# A nanobody against a dioxygenase ferredoxin

The target was the ferredoxin subunit of a toluene 1,2-dioxygenase system from Chloroflexota, a type of protein that carries electrons. The site combined a largely hydrophobic strand with a neighbouring stretch rich in acidic residues.

Target sequence: MDIGDRPIVIFNIAGRLFAIGDVCTHDDGPLGDGELDGYNIVCPRHGAEFDVRSGKVMKMPAVVDVPAYPVRVTDGTIQIGIPKEQA

Starting nanobody: QVQLVESGGGLAKPGGSLRLSCVATGTDLSLYSLGWYRQAPGKDRELVAEITRRGGINYADSVKGRFTISRDDAKNAVYLQMSDLKSEDTAVYYCNIHRLAARGPIRDAEDYWGQGTRVTVSS

Here is the predicted structure of the unmutated complex.
């Protein structure tokens, strides 16, 4: 999904929500279409892995982290913390 | 119906050992990532150890070298061998299994929890 022109994917794992950028830094493909292995999302094209809790790259061929965003639930509404953008 | 049944908790002295077991019914554990979590009084539940569907094994820093997670797919079970126990290991320990279940704007994991088994480490 796009939030403030940012492609973001949200995961709900083991009762917790995590939000990361939805663009694999190796091939620019949609990261959220991949498979989950533990807390690692596996990019479907070349198998790069990213920890959904932090956005850190965990497995080649990607070498650049994806952004991670804070997530909270308030009164049944999911809120994503987005840094203020400089114009 | 999926059920996870934990056992093996109890009272231990510092330096002692316990082995936790989690046996699943109603599903095949080989389809999931498996984990042990713990919750000490007044604290959030934390991941202690996991063994993923594809064979990745990860531990919290506080238990590395002391705890070992393993799985036995023939018995549909996951285990946590706890050695060199410390008072800070006192908590309720929970078994969790999860996998991605549905497509959508939120990628929800299908997950299940055991009832918890209490571990108390005291002198």

Numbering runs sequentially along each chain, without an antibody scheme. All structures and outcomes were predicted, and none was tested experimentally. Each variant was built on and compared with the template, the best design up to that point.

## CDR2 and the acidic stretch

The first variant, R53Q + R54D, had a negative predicted effect. In CDR2, Arg53 had formed a salt bridge with the target's Glu35, and both arginines had hydrogen-bonded through their backbones to its Asp37. The variant could not be placed reliably, perhaps because a more negative loop suited this acidic surface poorly.

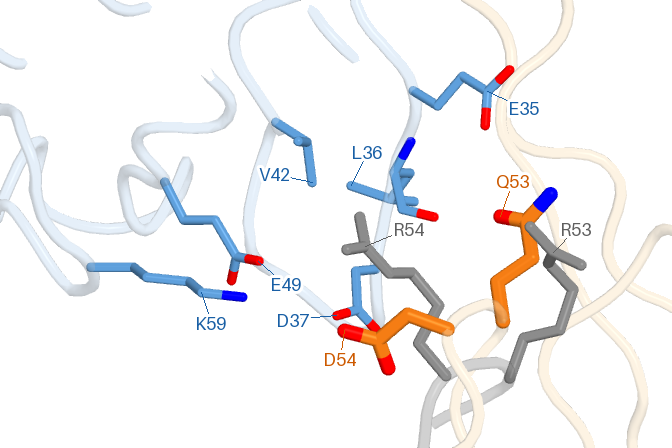
R53Q and R54D near the target's Glu35, Asp37 and Lys59, with old side chains gray, new ones orange and target residues blue. Only one of the repeated predictions is pictured each time, with dashes for its possible hydrogen bonds; only those that persist from model to model count as bonds in the text.

With R54Y + P105I, the modelled interface deteriorated. Tyrosine removed a positive charge near the target's Lys59, but also near its Asp37. In CDR3, Pro105 had only grazed the target's Met1 and Ile10. No dependable pose emerged to show what either replacement did.

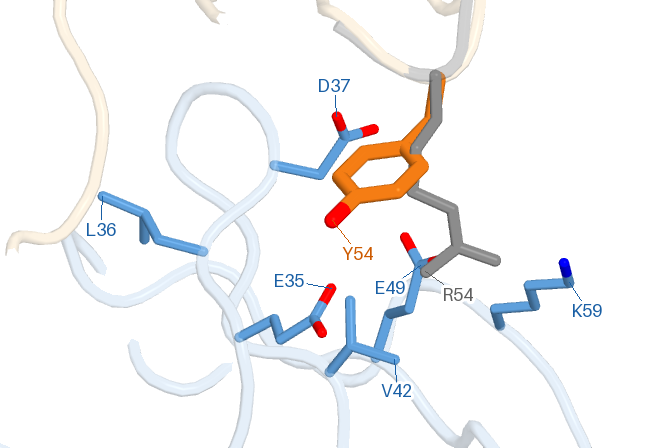
R54Y, overlaid on the template's pose, near the target's Glu35, Asp37 and Lys59.

## Both sides of the site

The predicted effect of D108E + A109N was negative. The side chain of CDR3's Asp108 and the backbone of Ala109 had hydrogen-bonded to the target's Asn12, with the alanine resting against its Ile13. The pose became uncertain, possibly because the longer glutamate misplaced its carboxylate.

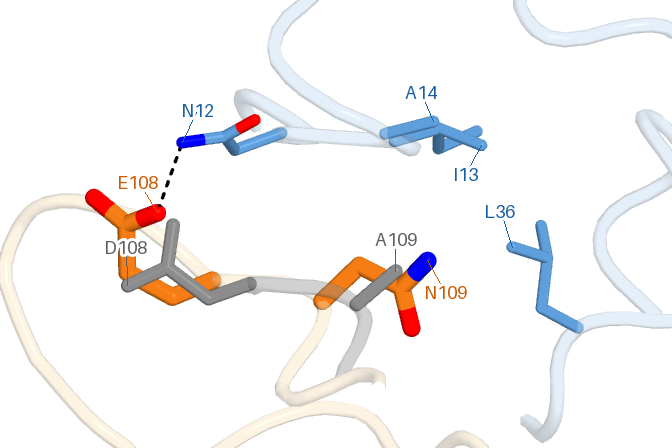
D108E and A109N beside the target's Asn12 and Ile13.

S33T + T52Y + P105L also made the modelled interface deteriorate. Ser33 in CDR1 had hydrogen-bonded to the backbone of the target's Gly38, and Thr52 in CDR2 to its Asp37. Larger residues may have crowded this spot, but the placement was too doubtful to tell.

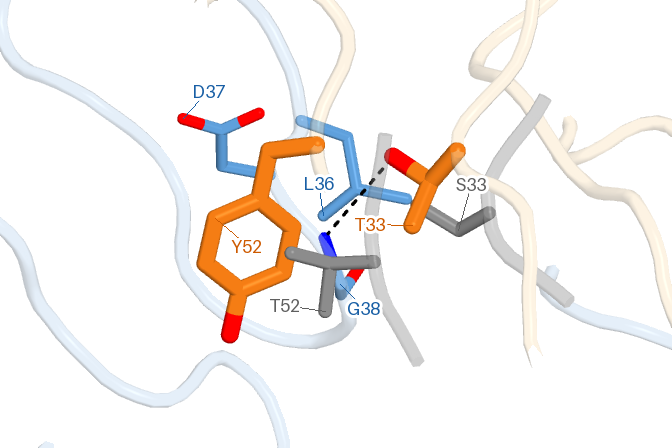
S33T and T52Y near the target's Asp37 and Gly38.

T52Y + P105L + A109L improved the modelled interface greatly and became the template. Tyr52 kept the hydrogen bond to the target's Asp37 and also lay against its Glu35. Leu105 nestled against the target's Met1, Ile3 and Ile10 and paired backbones with Ile10, plausibly because leucine has the amide hydrogen that proline lacks. Leu109 reached the target's Leu36 as well as Ile13.

The pose shifted, and the binder's Ser33 now bonded to the target's Glu35, while Arg53 traded its salt bridge there for a backbone hydrogen bond. The swaps at 52 and 105 had appeared in the previous variant too, so their value evidently depended on what accompanied them.

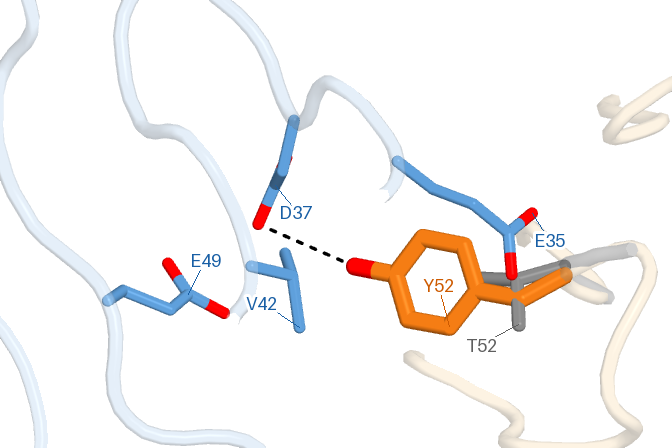
T52Y near the target's Glu35 and Asp37, with the old binder overlaid on the new pose.

Y52F + L109E left the modelled interface essentially unchanged, and the template stayed. Phe52 lost the hydrogen bond to the target's Asp37 but still covered it and Glu35. Glu109 retained leucine's contacts with the target's Asn12, Ile13 and Leu36. This suggested that the hydroxyl at 52 was dispensable and that 109 could tolerate a charge.

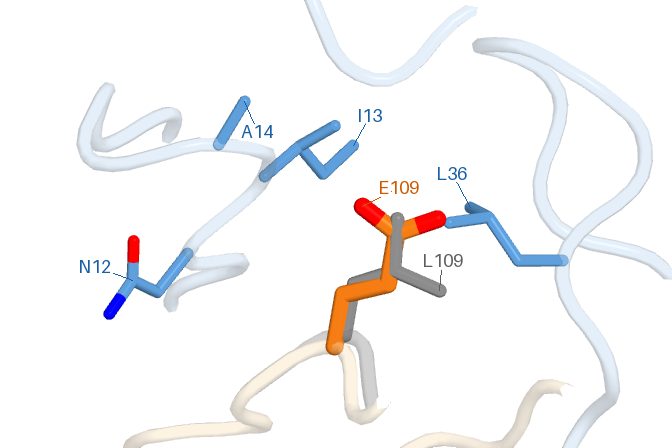
L109E beside the target's Asn12, Ile13 and Leu36.

## CDR3 along the target's strand

R54D + R107F had a strongly negative predicted effect, leaving no trustworthy pose. The binder's Arg107 had paired backbones with the target's Ile10 and Asn12, lain across Val9 and Phe11, and hydrogen-bonded to the Gly32 backbone. A phenylalanine side chain cannot make that last bond, and aspartate at binder position 54 may have been repelled by the target's Glu35.

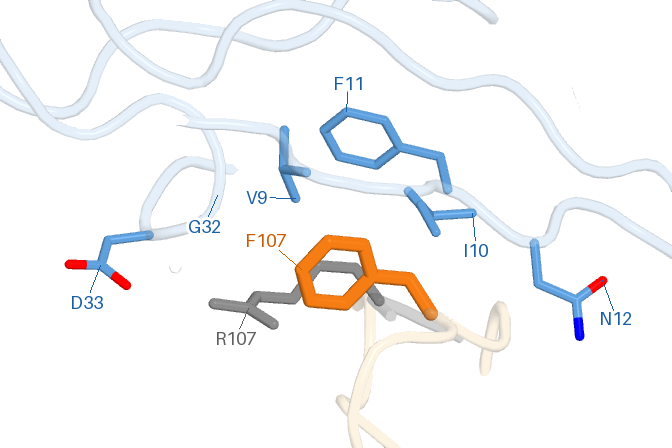
R107F, overlaid on the template's pose, near the target's Val9, Phe11 and Gly32.

The modelled interface deteriorated sharply with S33A + Y52T + L100F, and the binder's position became unclear. The swaps removed Ser33's capacity to bond with the target's Glu35 and the ring at 52. They also enlarged CDR3's Leu100, which had fitted against the target's Phe11 and Leu36.

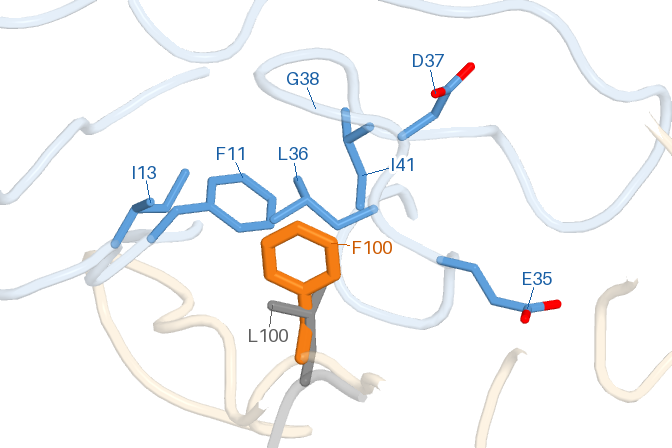
L100F, overlaid on the template's pose, near the target's Phe11, Ile13 and Leu36.

For L100F + L105V + D108L, the predicted effect was again strongly negative, with no settled pose. Besides the bulkier residue at 100, valine offered less reach toward the target's Met1 and Ile3, and leucine could not reproduce Asp108's hydrogen bond to the target's Asn12. Any of these could have mattered.

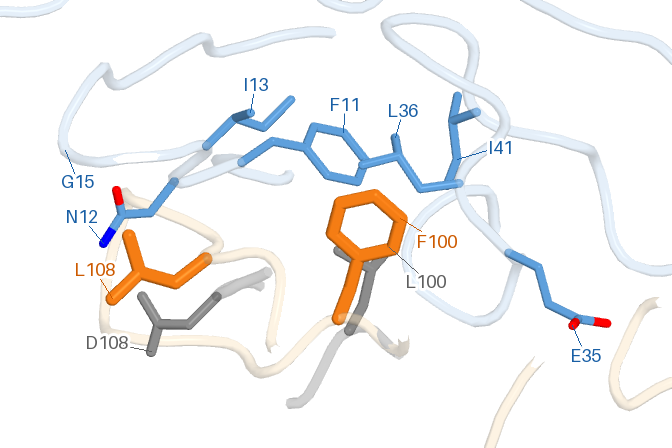
L100F and D108L, overlaid on the template's pose, near the target's Phe11, Asn12 and Leu36.

E50I + R107K + L109H had a negative predicted effect. Ile50 removed a CDR2 acid from beside the target's Asp37 but made no lasting contact. Lys107 kept the backbone pairing and gained a salt bridge to the target's Asp33, though it no longer touched Val9, while His109 preserved leucine's contacts. Meanwhile, binder residues 52 to 54 lost hydrogen bonds to the target's Asp37 and Glu35, which may have outweighed the more favorable charges.

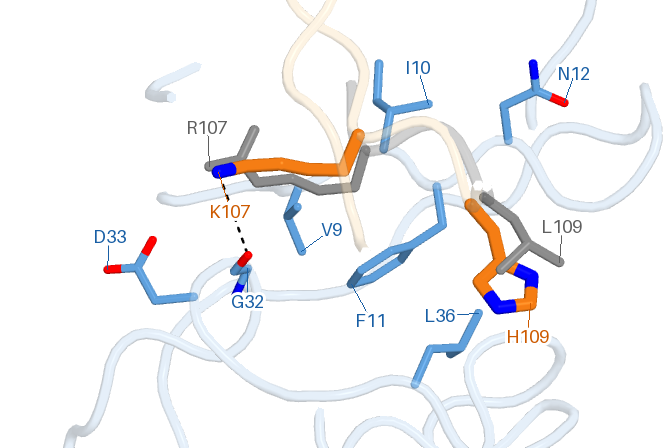
R107K and L109H near the target's Phe11, Asn12, Asp33 and Leu36.

With L100W + I106V + R107A, the modelled interface deteriorated severely and no reliable pose remained. Tryptophan may have been too large beside the target's Phe11 and Leu36. The other swaps trimmed Ile106, which had touched the target's Ile10 and Ile78, and removed most of Arg107's side chain.

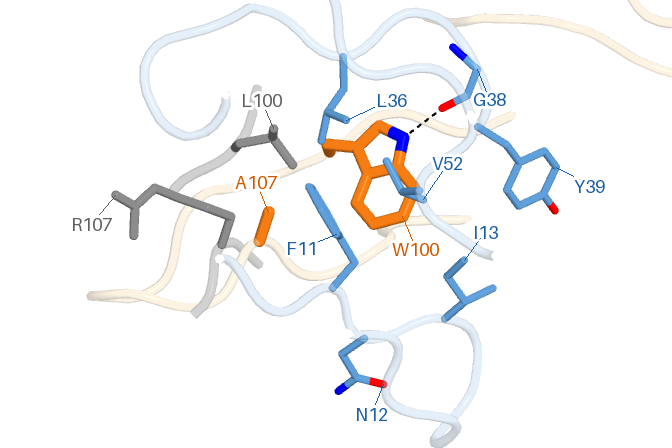
L100W and R107A near the target's Phe11, Asn12 and Leu36.

R54K + D108N was strongly negative in its predicted effect, and its placement was doubtful. Lysine could in principle have kept Arg54's backbone bond to the target's Glu35, and asparagine could have bonded to its Asn12 as Asp108 had. The earlier contacts did not explain so large a drop.

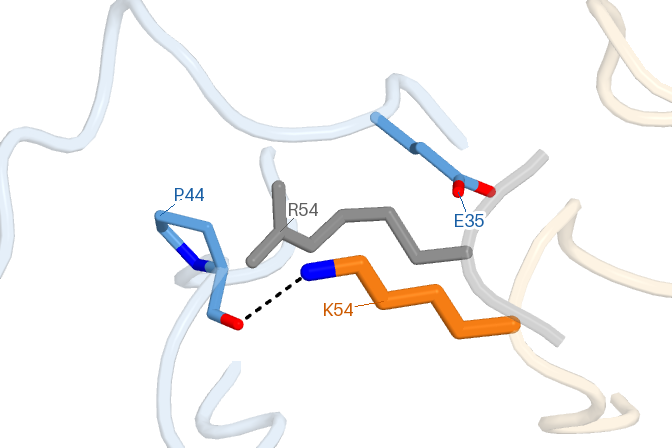
R54K near the target's Glu35 and Pro44.

H98E + L100N likewise caused a steep deterioration of the modelled interface, without a credible pose. CDR3's His98 had hydrogen-bonded to the backbone of the target's Leu36, and Leu100 had covered that residue's side chain. An acid near an acidic stretch and a polar amide on a greasy patch were both plausible liabilities.

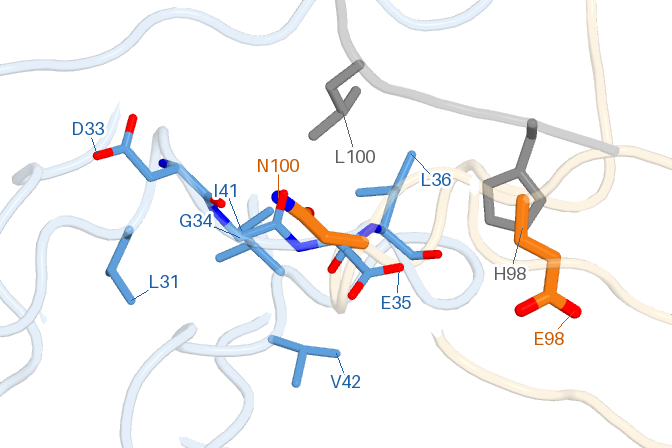
H98E and L100N, overlaid on the template's pose, near the target's Glu35, Leu36 and Ile41.

## The loops around the target's Glu35

S33A + A101V had a positive predicted effect and became the template. Ala33 only brushed the target's Glu35, where serine had hydrogen-bonded, and CDR3's position 101 made no consistent contact before or after. The binder's Arg53 now leaned on Glu35, while Arg54 gave up its backbone bond there and met the target's Pro44. The gain may therefore have been indirect.

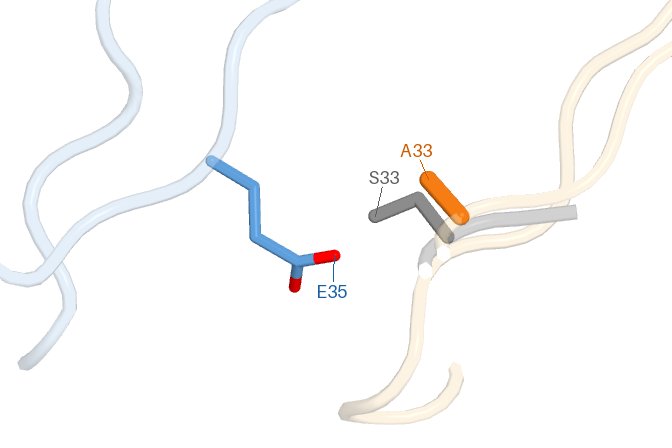
S33A beside the target's Glu35.

Under R54I + R107N, the modelled interface deteriorated substantially. Ile54 still touched the target's Pro44, and Asn107 still paired with its strand, but lost arginine's contacts with Val9 and Gly32. The pose moved, and the binder's Leu105 lost its backbone bond to the target's Ile10. Backbone pairing at 107 was apparently not enough to hold the arrangement.

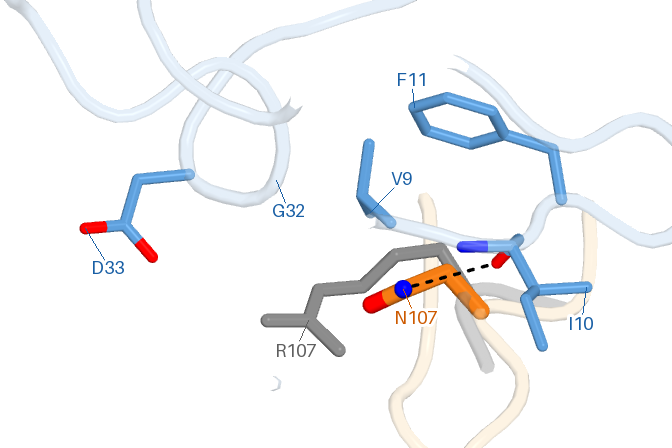
R107N near the target's Val9, Ile10, Phe11 and Gly32.

A33T + Y52F improved the modelled interface and was kept. Thr33 restored a hydrogen bond to the target's Glu35, while Phe52, lacking tyrosine's hydroxyl, still lay over Glu35 and Asp37. The binder's Asn58 now bonded to Asp37, and Arg54 regained its backbone bond to Glu35. Since Y52F had earlier been part of a neutral pair, threonine was a plausible contributor, though it was never tried alone.

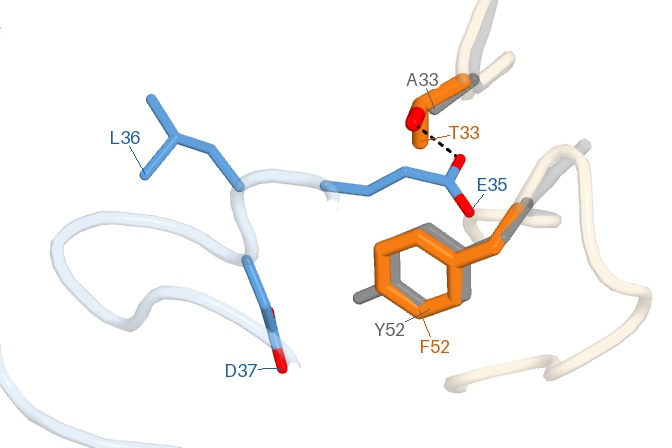
A33T and Y52F beside the target's Glu35 and Asp37.

## The whole interface

That last variant was the best overall, with a confidently predicted interface far better than the starting one. It carried S33T + T52F + A101V + P105L + A109L.

Final nanobody: QVQLVESGGGLAKPGGSLRLSCVATGTDLSLYTLGWYRQAPGKDRELVAEIFRRGGINYADSVKGRFTISRDDAKNAVYLQMSDLKSEDTAVYYCNIHRLVARGLIRDLEDYWGQGTRVTVSS

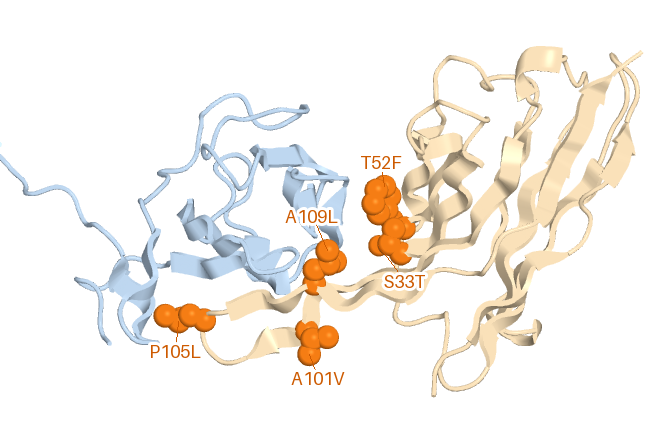
The final complex, with the target pale blue, the binder pale orange and side chains that differ from the start as orange spheres.

The predictions favored a CDR3 that paired with the target's Ile10 and Asn12 through the backbones of binder positions 105, 107 and 109. Leu105 and Ile106 suited the hydrophobic strand, and Arg107 supplied both a long chain across it and a polar tip reaching the target's Gly32. Position 109 appeared more tolerant, accepting leucine or glutamate. The binder's Asp108 bonded to the target's Asn12, while His98 and Leu100 held the region around its Leu36.

At the target's Glu35 and Asp37, the predictions favored a binder with a small hydroxyl-bearing residue at 33, an aromatic ring at 52, and arginines at 53 and 54. Arg54 ended up in a salt bridge with Glu35.

They argued against adding acids to the binder beside that stretch, and against aromatic or polar replacements for Leu100. Every variant that replaced the binder's Arg54, Leu100, Arg107 or Asp108 also scored worse, even with similar chemistry, although swaps always came in groups and none could be blamed alone.